# Substitutions in a minibinder against bacterial asparaginase

Target, bacterial asparaginase: MAQENVQVPITGKIISVNVKAGDAVQEGDIICILESMKMENPILAPTGGTIAQIGVVADQTVKPGDTIAVIEYE

Starting binder: SLRAEYERELARLKAESQRSFWRLLRRLQRLQRAGASPEAIQRAYDEYLRNAEEFERKHDRLTERYRRRAAQ

Here is the predicted structure of the unmutated complex.
């Protein structure tokens, strides 16, 4: 069982969290929407798997390196 | 109308910028995932910041032009 730590790439604010723990995702599925510098940026799953953990909530300010989600995959 | 013209121009600016922002964001994510050197990540982040600053300047100029025209 391998894990992928999906990290925040840029400073911003979480607008929405589009998945929850236990959800199955595919590569490219939107995990959350991050607003930075007046632009909404979809953060995509880099691999398919199951969401083991969500590390952010809507309206949260985040910085690079913060955990957005942990995906478990085989 | 002035408002409709402003809104159309703002939408165009956002659409043009969004494609560039999403491309740069995906690049940052790929570098982070690959464990790229701090220098490579910083260079990609600086490119993202330059694009963001340019967008902010364009947005501000467009809004200021609208405000001046609406005040006349």
């Amino acid at each position: 069982m391998a894990q992928e730590n999906v990290q925040v790439p840029i400073t911003g604010k979480i607008i929405s969290v589009n998945v929850k723990a236990g959800d199955a995702v595919q590569e490219g599925d939107i995990i959350c929407i991050l607003e930075s510098m007046k632009m909404e940026n979809p953060i995509l799953a880099p691999t398919g798997g199951t969401i083991a953990q969500i590390g952010v909530v809507a309206d949260q300010t985040v910085k690079p390196g913060d955990t957005i989600a942990v995906i478990e995959y085989e | 109308s002035l408002r409709a013209e402003y809104e159309r121009e703002l939408a165009r600016l956002k659409a043009e910028s969004q494609r560039s922002f999403w491309r740069l964001l995906r690049r940052l994510q790929r570098l982070q995932r690959a464990g790229a050197s701090p220098e490579a990540i910083q260079r990609a982040y600086d490119e993202y910041l330059r694009n963001a600053e340019e967008f902010e300047r364009k947005h501000d100029r467009l809004t200021e032009r609208y405000r001046r025209r609406a005040a006349q």

All structures and binding outcomes here are computed predictions, and none comes from an experiment.

## The helices against target P9 and M39

Problem: With the starting binder as the template, what does L25Y+Q32S do?

Solution: Predicted binding is weaker. In the template's first helix, L25 nestles among target P9, I10, N41 and I43, while Q32 touches target P9 and hydrogen-bonds to the V8 backbone. The mutant cannot be placed reliably. Tyrosine may be too bulky, or serine too short.

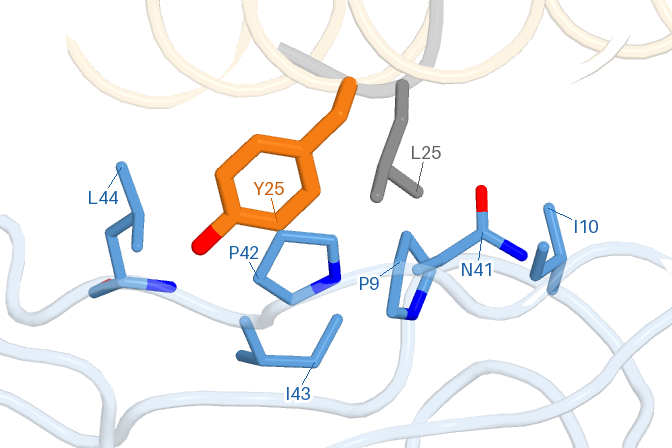
L25Y overlaid on the template's pose near target P9, I10 and I43, with the old side chain gray, the new one orange and target residues blue. These views use one predicted model apiece and draw its polar contacts as dashes; the text counts only contacts that most of the models share.

Problem: How does L25M+Q32W fare at the same positions?

Solution: It is a poorer predicted binder, with an uncertain position on the target. Methionine keeps position 25 hydrophobic, so leucine's shape or Q32's hydrogen bond may be what is missing.

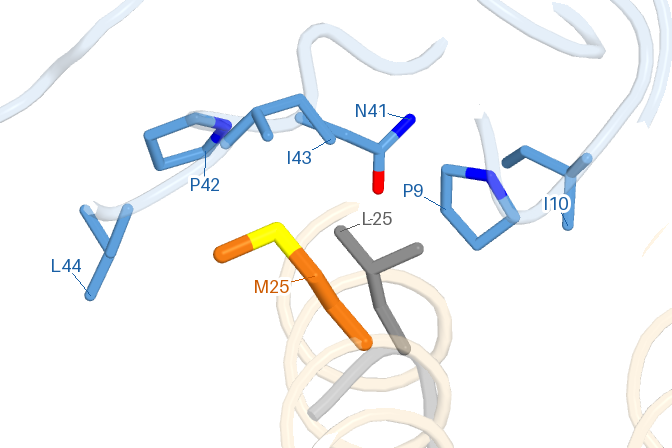
L25M overlaid on the template's pose near target P9, I10 and I43.

Problem: What follows from F55Y, in the second helix?

Solution: Expected affinity is about the same, and the template stays. Either ring lies against target K38 and M39. Elsewhere, binder W22 loses its hydrogen bond to the target E40 backbone, and Q32 leaves target P9.

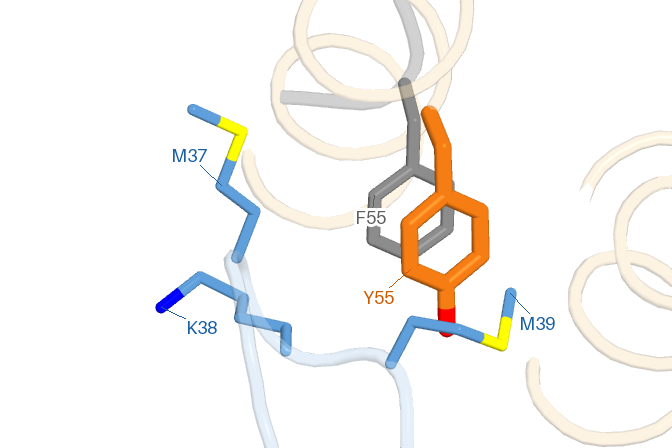
F55Y beside target M37, K38 and M39.

Problem: What about R33N+F55H?

Solution: This mutant is less likely to bind, by the model, and has no dependable pose. Template R33 touches target P46 and forms a salt bridge with target E4, which neutral asparagine cannot do. Histidine may also be too polar for target M39.

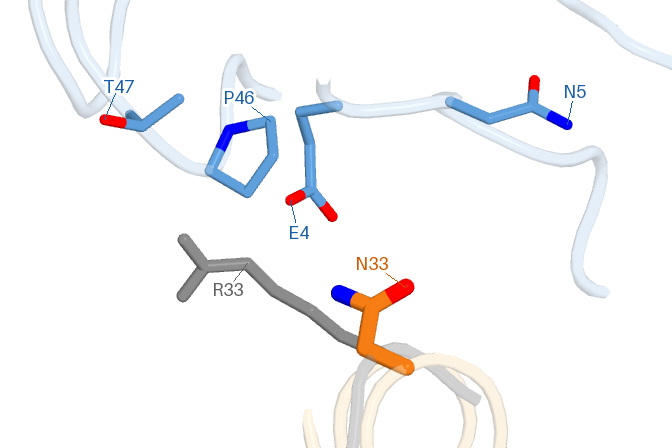
R33N near target E4 and P46.

Problem: How does K14Y+Y48Q compare?

Solution: It is predicted to bind worse. Template K14 only grazes target M39, while Y48 rests on target I10. Glutamine may give up useful hydrophobic surface, but the mutant's placement is unclear and either substitution could be responsible.

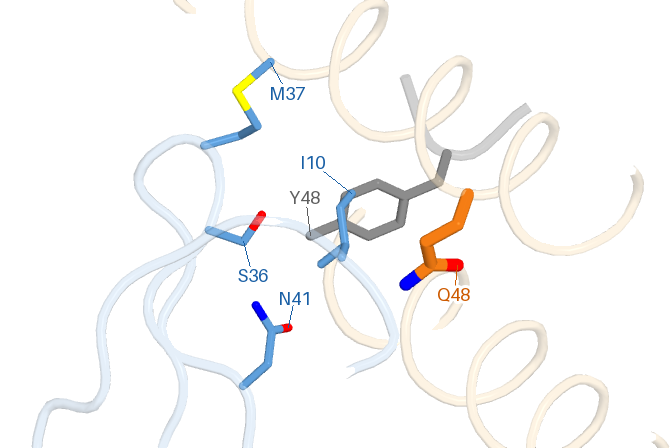
Y48Q near target I10 and M37.

Problem: What happens with Y48M+E53Q?

Solution: Predicted binding is far stronger, and this mutant becomes the template. The binder shifts, with M48 meeting target P9 in place of I10, and Q53 reaching target M37 where E53 had no lasting partner. Binder F21 gains target P9 and N41, and Q18 gains target P42. Meanwhile L25 leaves target I10 and N41, and W22 loses its bond to target E40. Flexible methionine may allow a better seating, though the credit belongs to the pair.

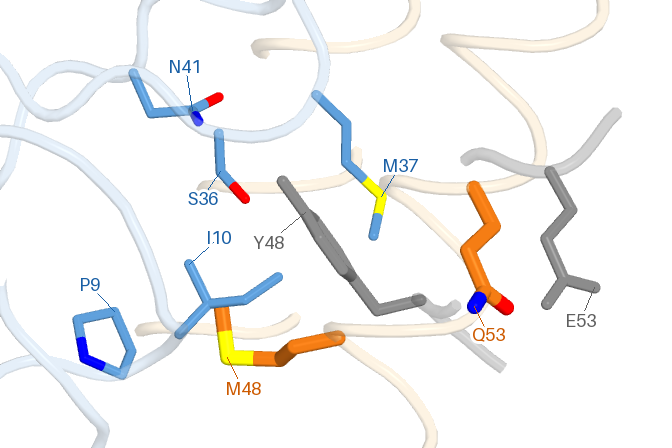
Y48M+E53Q with target P9, I10 and M37.

## Around target I10, M37 and P46

Problem: What does A52L do on this template?

Solution: It is expected to reduce affinity. Binder A52 touches target M37, whereas leucine also reaches target I10 and M39. The added contacts do not explain the result, though a larger side chain may crowd the interface.

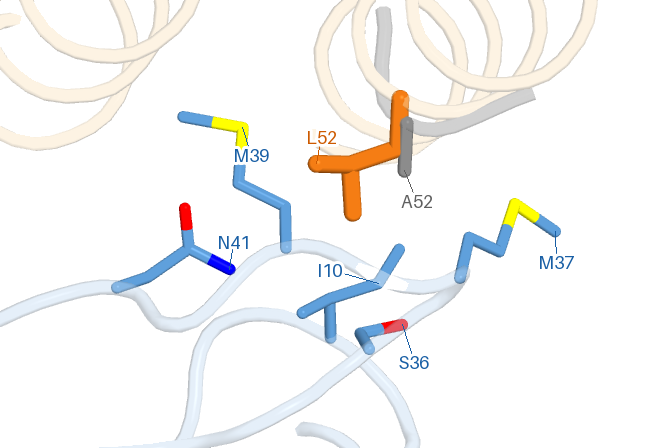
A52L among target I10, M37 and M39.

Problem: And Q29R+N51Q?

Solution: The model makes this mutant less likely to bind. R29 meets target P46 as glutamine does, and Q51 merely brushes target M39. Binder F21 gains target I10, but L25 loses target I43, a hydrophobic contact that may matter more.

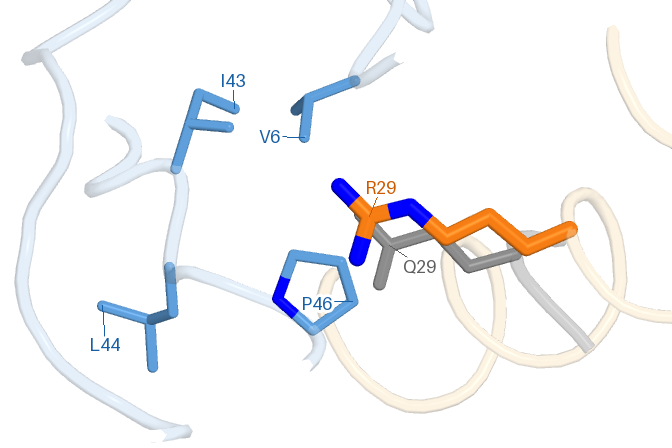
Q29R near target L44 and P46.

Problem: How does Y45L+F55V fare?

Solution: It is a better predicted binder and is carried forward as the template. L45 keeps target P9 but gives up P64, and V55 keeps target M39 but gives up K38. Binder L13 now reaches target M39, R33 touches target E4, and Q29 hydrogen-bonds to the target L44 backbone. Trading both rings for smaller aliphatic groups may let the first helix settle closer.

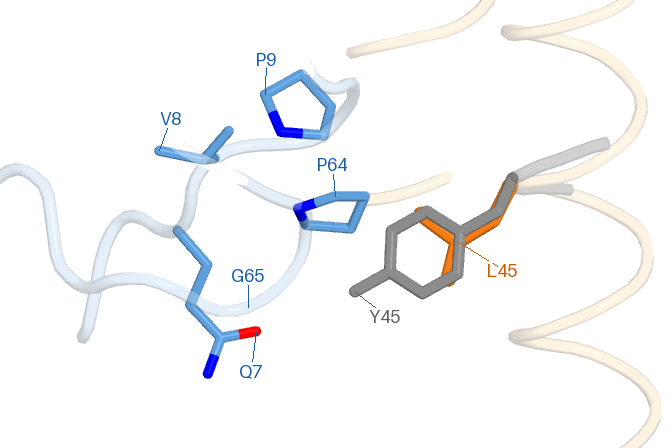
Y45L beside target P9 and P64.

Problem: What is the effect of L49E?

Solution: Predicted binding is far weaker. Binder L49 lies against target I10, while glutamate finds no stable partner, plausibly because a charge suits that nonpolar surface poorly. Binder F21 gains contacts, but L13 leaves target M39, L25 leaves target I43, and Q29 loses its bond to target L44.

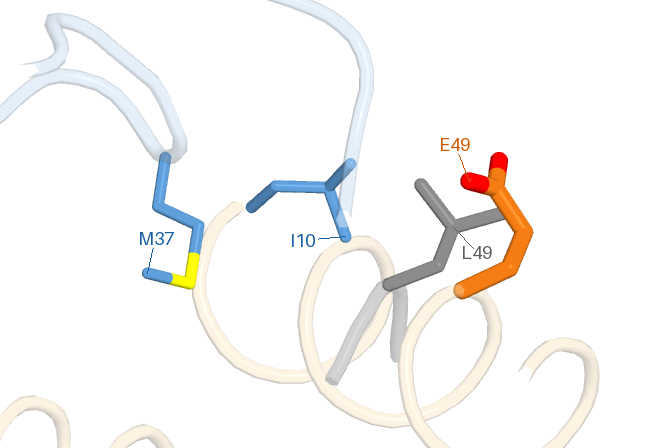
L49E near target I10 and M37.

## The first helix and the strand at target P42

Problem: What does W22I change?

Solution: It is expected to enhance affinity greatly, and the mutant becomes the template. Isoleucine covers target P42 and L44 just as tryptophan does. Binder F21 gains target P42, and R33 trades a hydrogen bond to the target P46 backbone for contact with T47. A compact, branched side chain probably fits this strand more snugly.

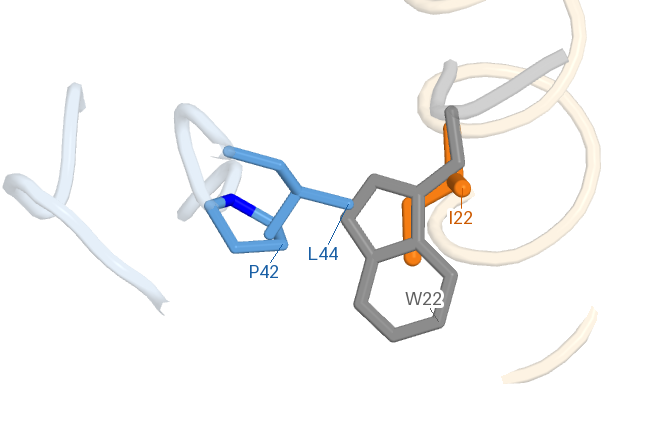
W22I against target P42 and L44.

Problem: How does R3E+Y6F compare?

Solution: Predicted binding is essentially unchanged, so the template stands. Both positions lie early in the first helix and make no sustained contact with the target, before or after.

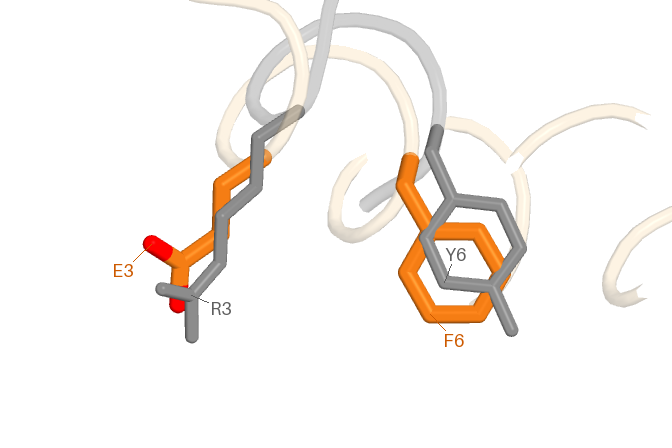
R3E+Y6F, with no target residue near enough to draw.

Problem: What about F21D?

Solution: The mutant is a far poorer predicted binder and cannot be positioned with confidence. Template F21 spreads across target P9, N41, P42 and I43. Aspartate removes that ring and would presumably bury a charge on a largely nonpolar patch.

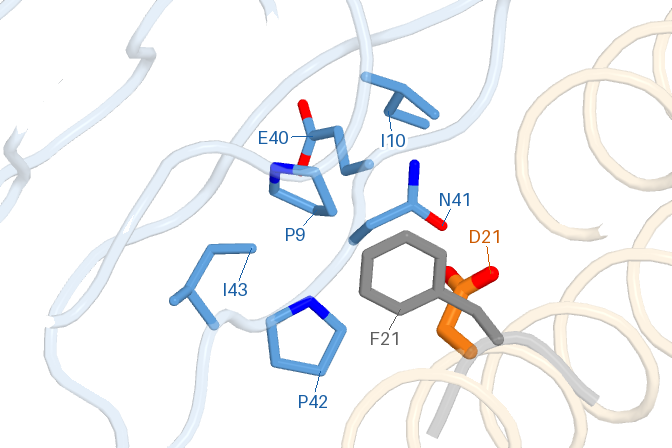
F21D overlaid on the template's pose near target P9, N41, P42 and I43.

## The central patch and its flanks

Problem: What follows from H59Y?

Solution: Expected affinity holds level, and the substitution is not kept. Both rings sit against target K38 and M39. Binder E56 adds a salt bridge to target K38 and L49 meets target M37, without evident benefit.

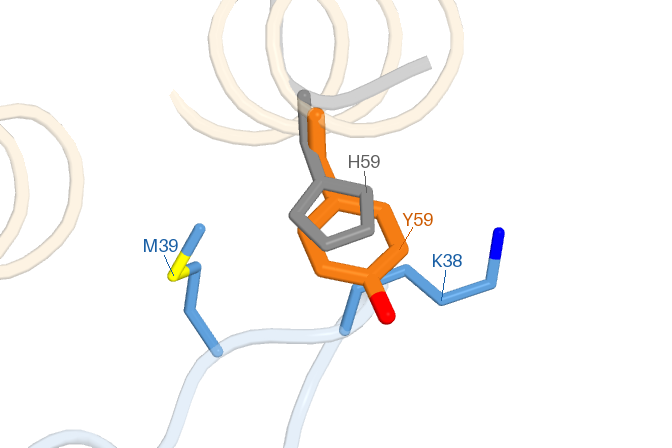
H59Y beside target K38 and M39.

Problem: How does L45V fare?

Solution: It is predicted to bind worse. Binder L45 rests on target P9, which valine scarcely reaches. Being one carbon shorter probably costs it that hydrophobic contact.

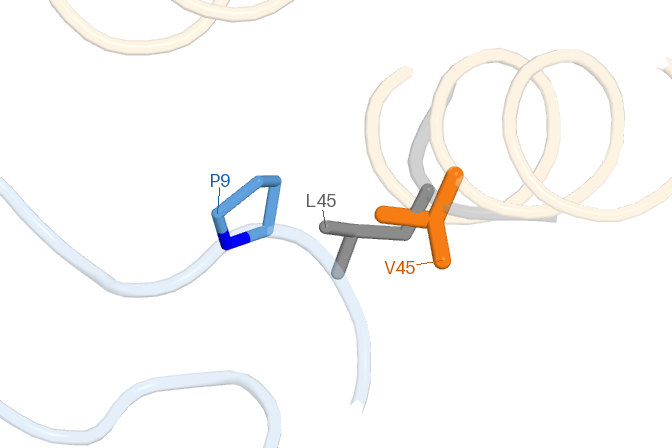
L45V beside target P9.

Problem: What happens with F21N+L49E?

Solution: This mutant is much less likely to bind, by the model. In a shifted pose, N21 touches target M39 and hydrogen-bonds to target N41, while E49 lies against target M37. Binder L13, K14 and S17 all leave target M39. The new contacts apparently cannot replace the ring's broad coverage, although the two substitutions' shares are unresolved.

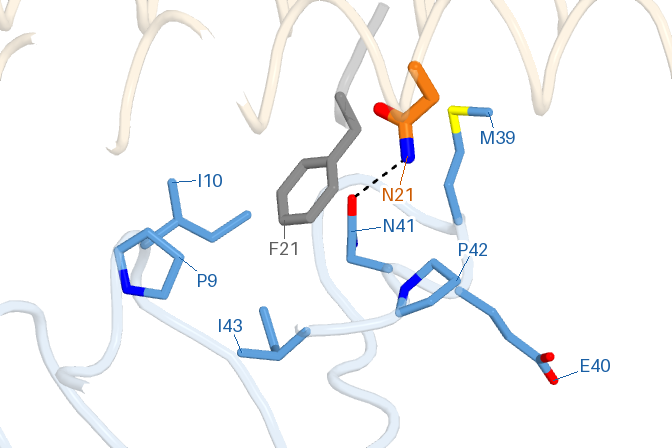
F21N near target P9, M39 and N41.

Problem: What does Q18R+E47A do?

Solution: Predicted binding is much the same, and the template is retained. Binder R18 touches target P42 as glutamine does, perhaps through its aliphatic stem, and position 47 stays without a regular target partner.

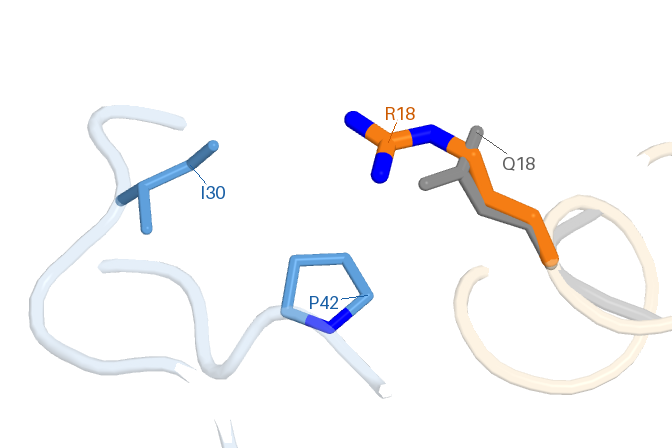
Q18R near target I30 and P42.

## The whole interface

The best design carries W22I+Y45L+Y48M+E53Q+F55V and is predicted to bind far better than the start, with a confidently modelled interface.

Its sequence: SLRAEYERELARLKAESQRSFIRLLRRLQRLQRAGASPEAIQRALDEMLRNAQEVERKHDRLTERYRRRAAQ

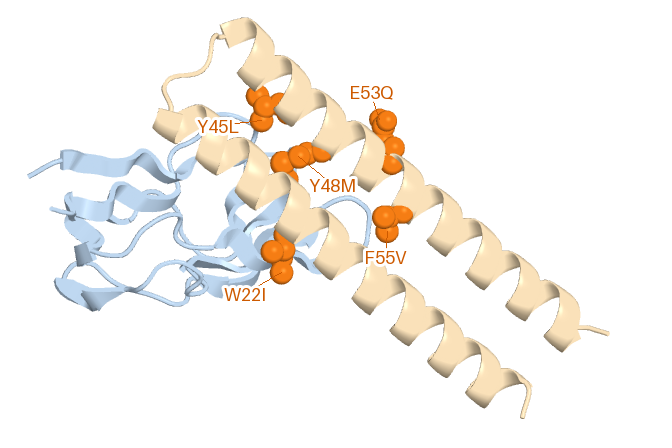
The final complex, with the target pale blue, the binder pale orange and side chains that differ from the start as orange spheres.

The predictions favor a hydrophobic center on the binder's first helix: aromatic F21, compact I22 and L25, together covering target P9 and the N41 to L44 strand. On the second helix they favor aliphatic L45 and M48 against target P9, V55 against target M39 and neutral Q53 against target M37, though these arrive in pairs.

Polar binder residues line the modelled rim. Q29 and Q32 hydrogen-bond to the target's L44 backbone and Q7, while R26, R33 and D60 form salt bridges with target E27, E4 and K38, respectively.

The predictions disfavor acidic residues at binder positions 21 and 49, tryptophan's bulk at 22, leucine in place of A52, and shortening L45 to valine. Replacing L25, Q29, Q32 or R33 also looks risky, on the evidence of double mutants alone.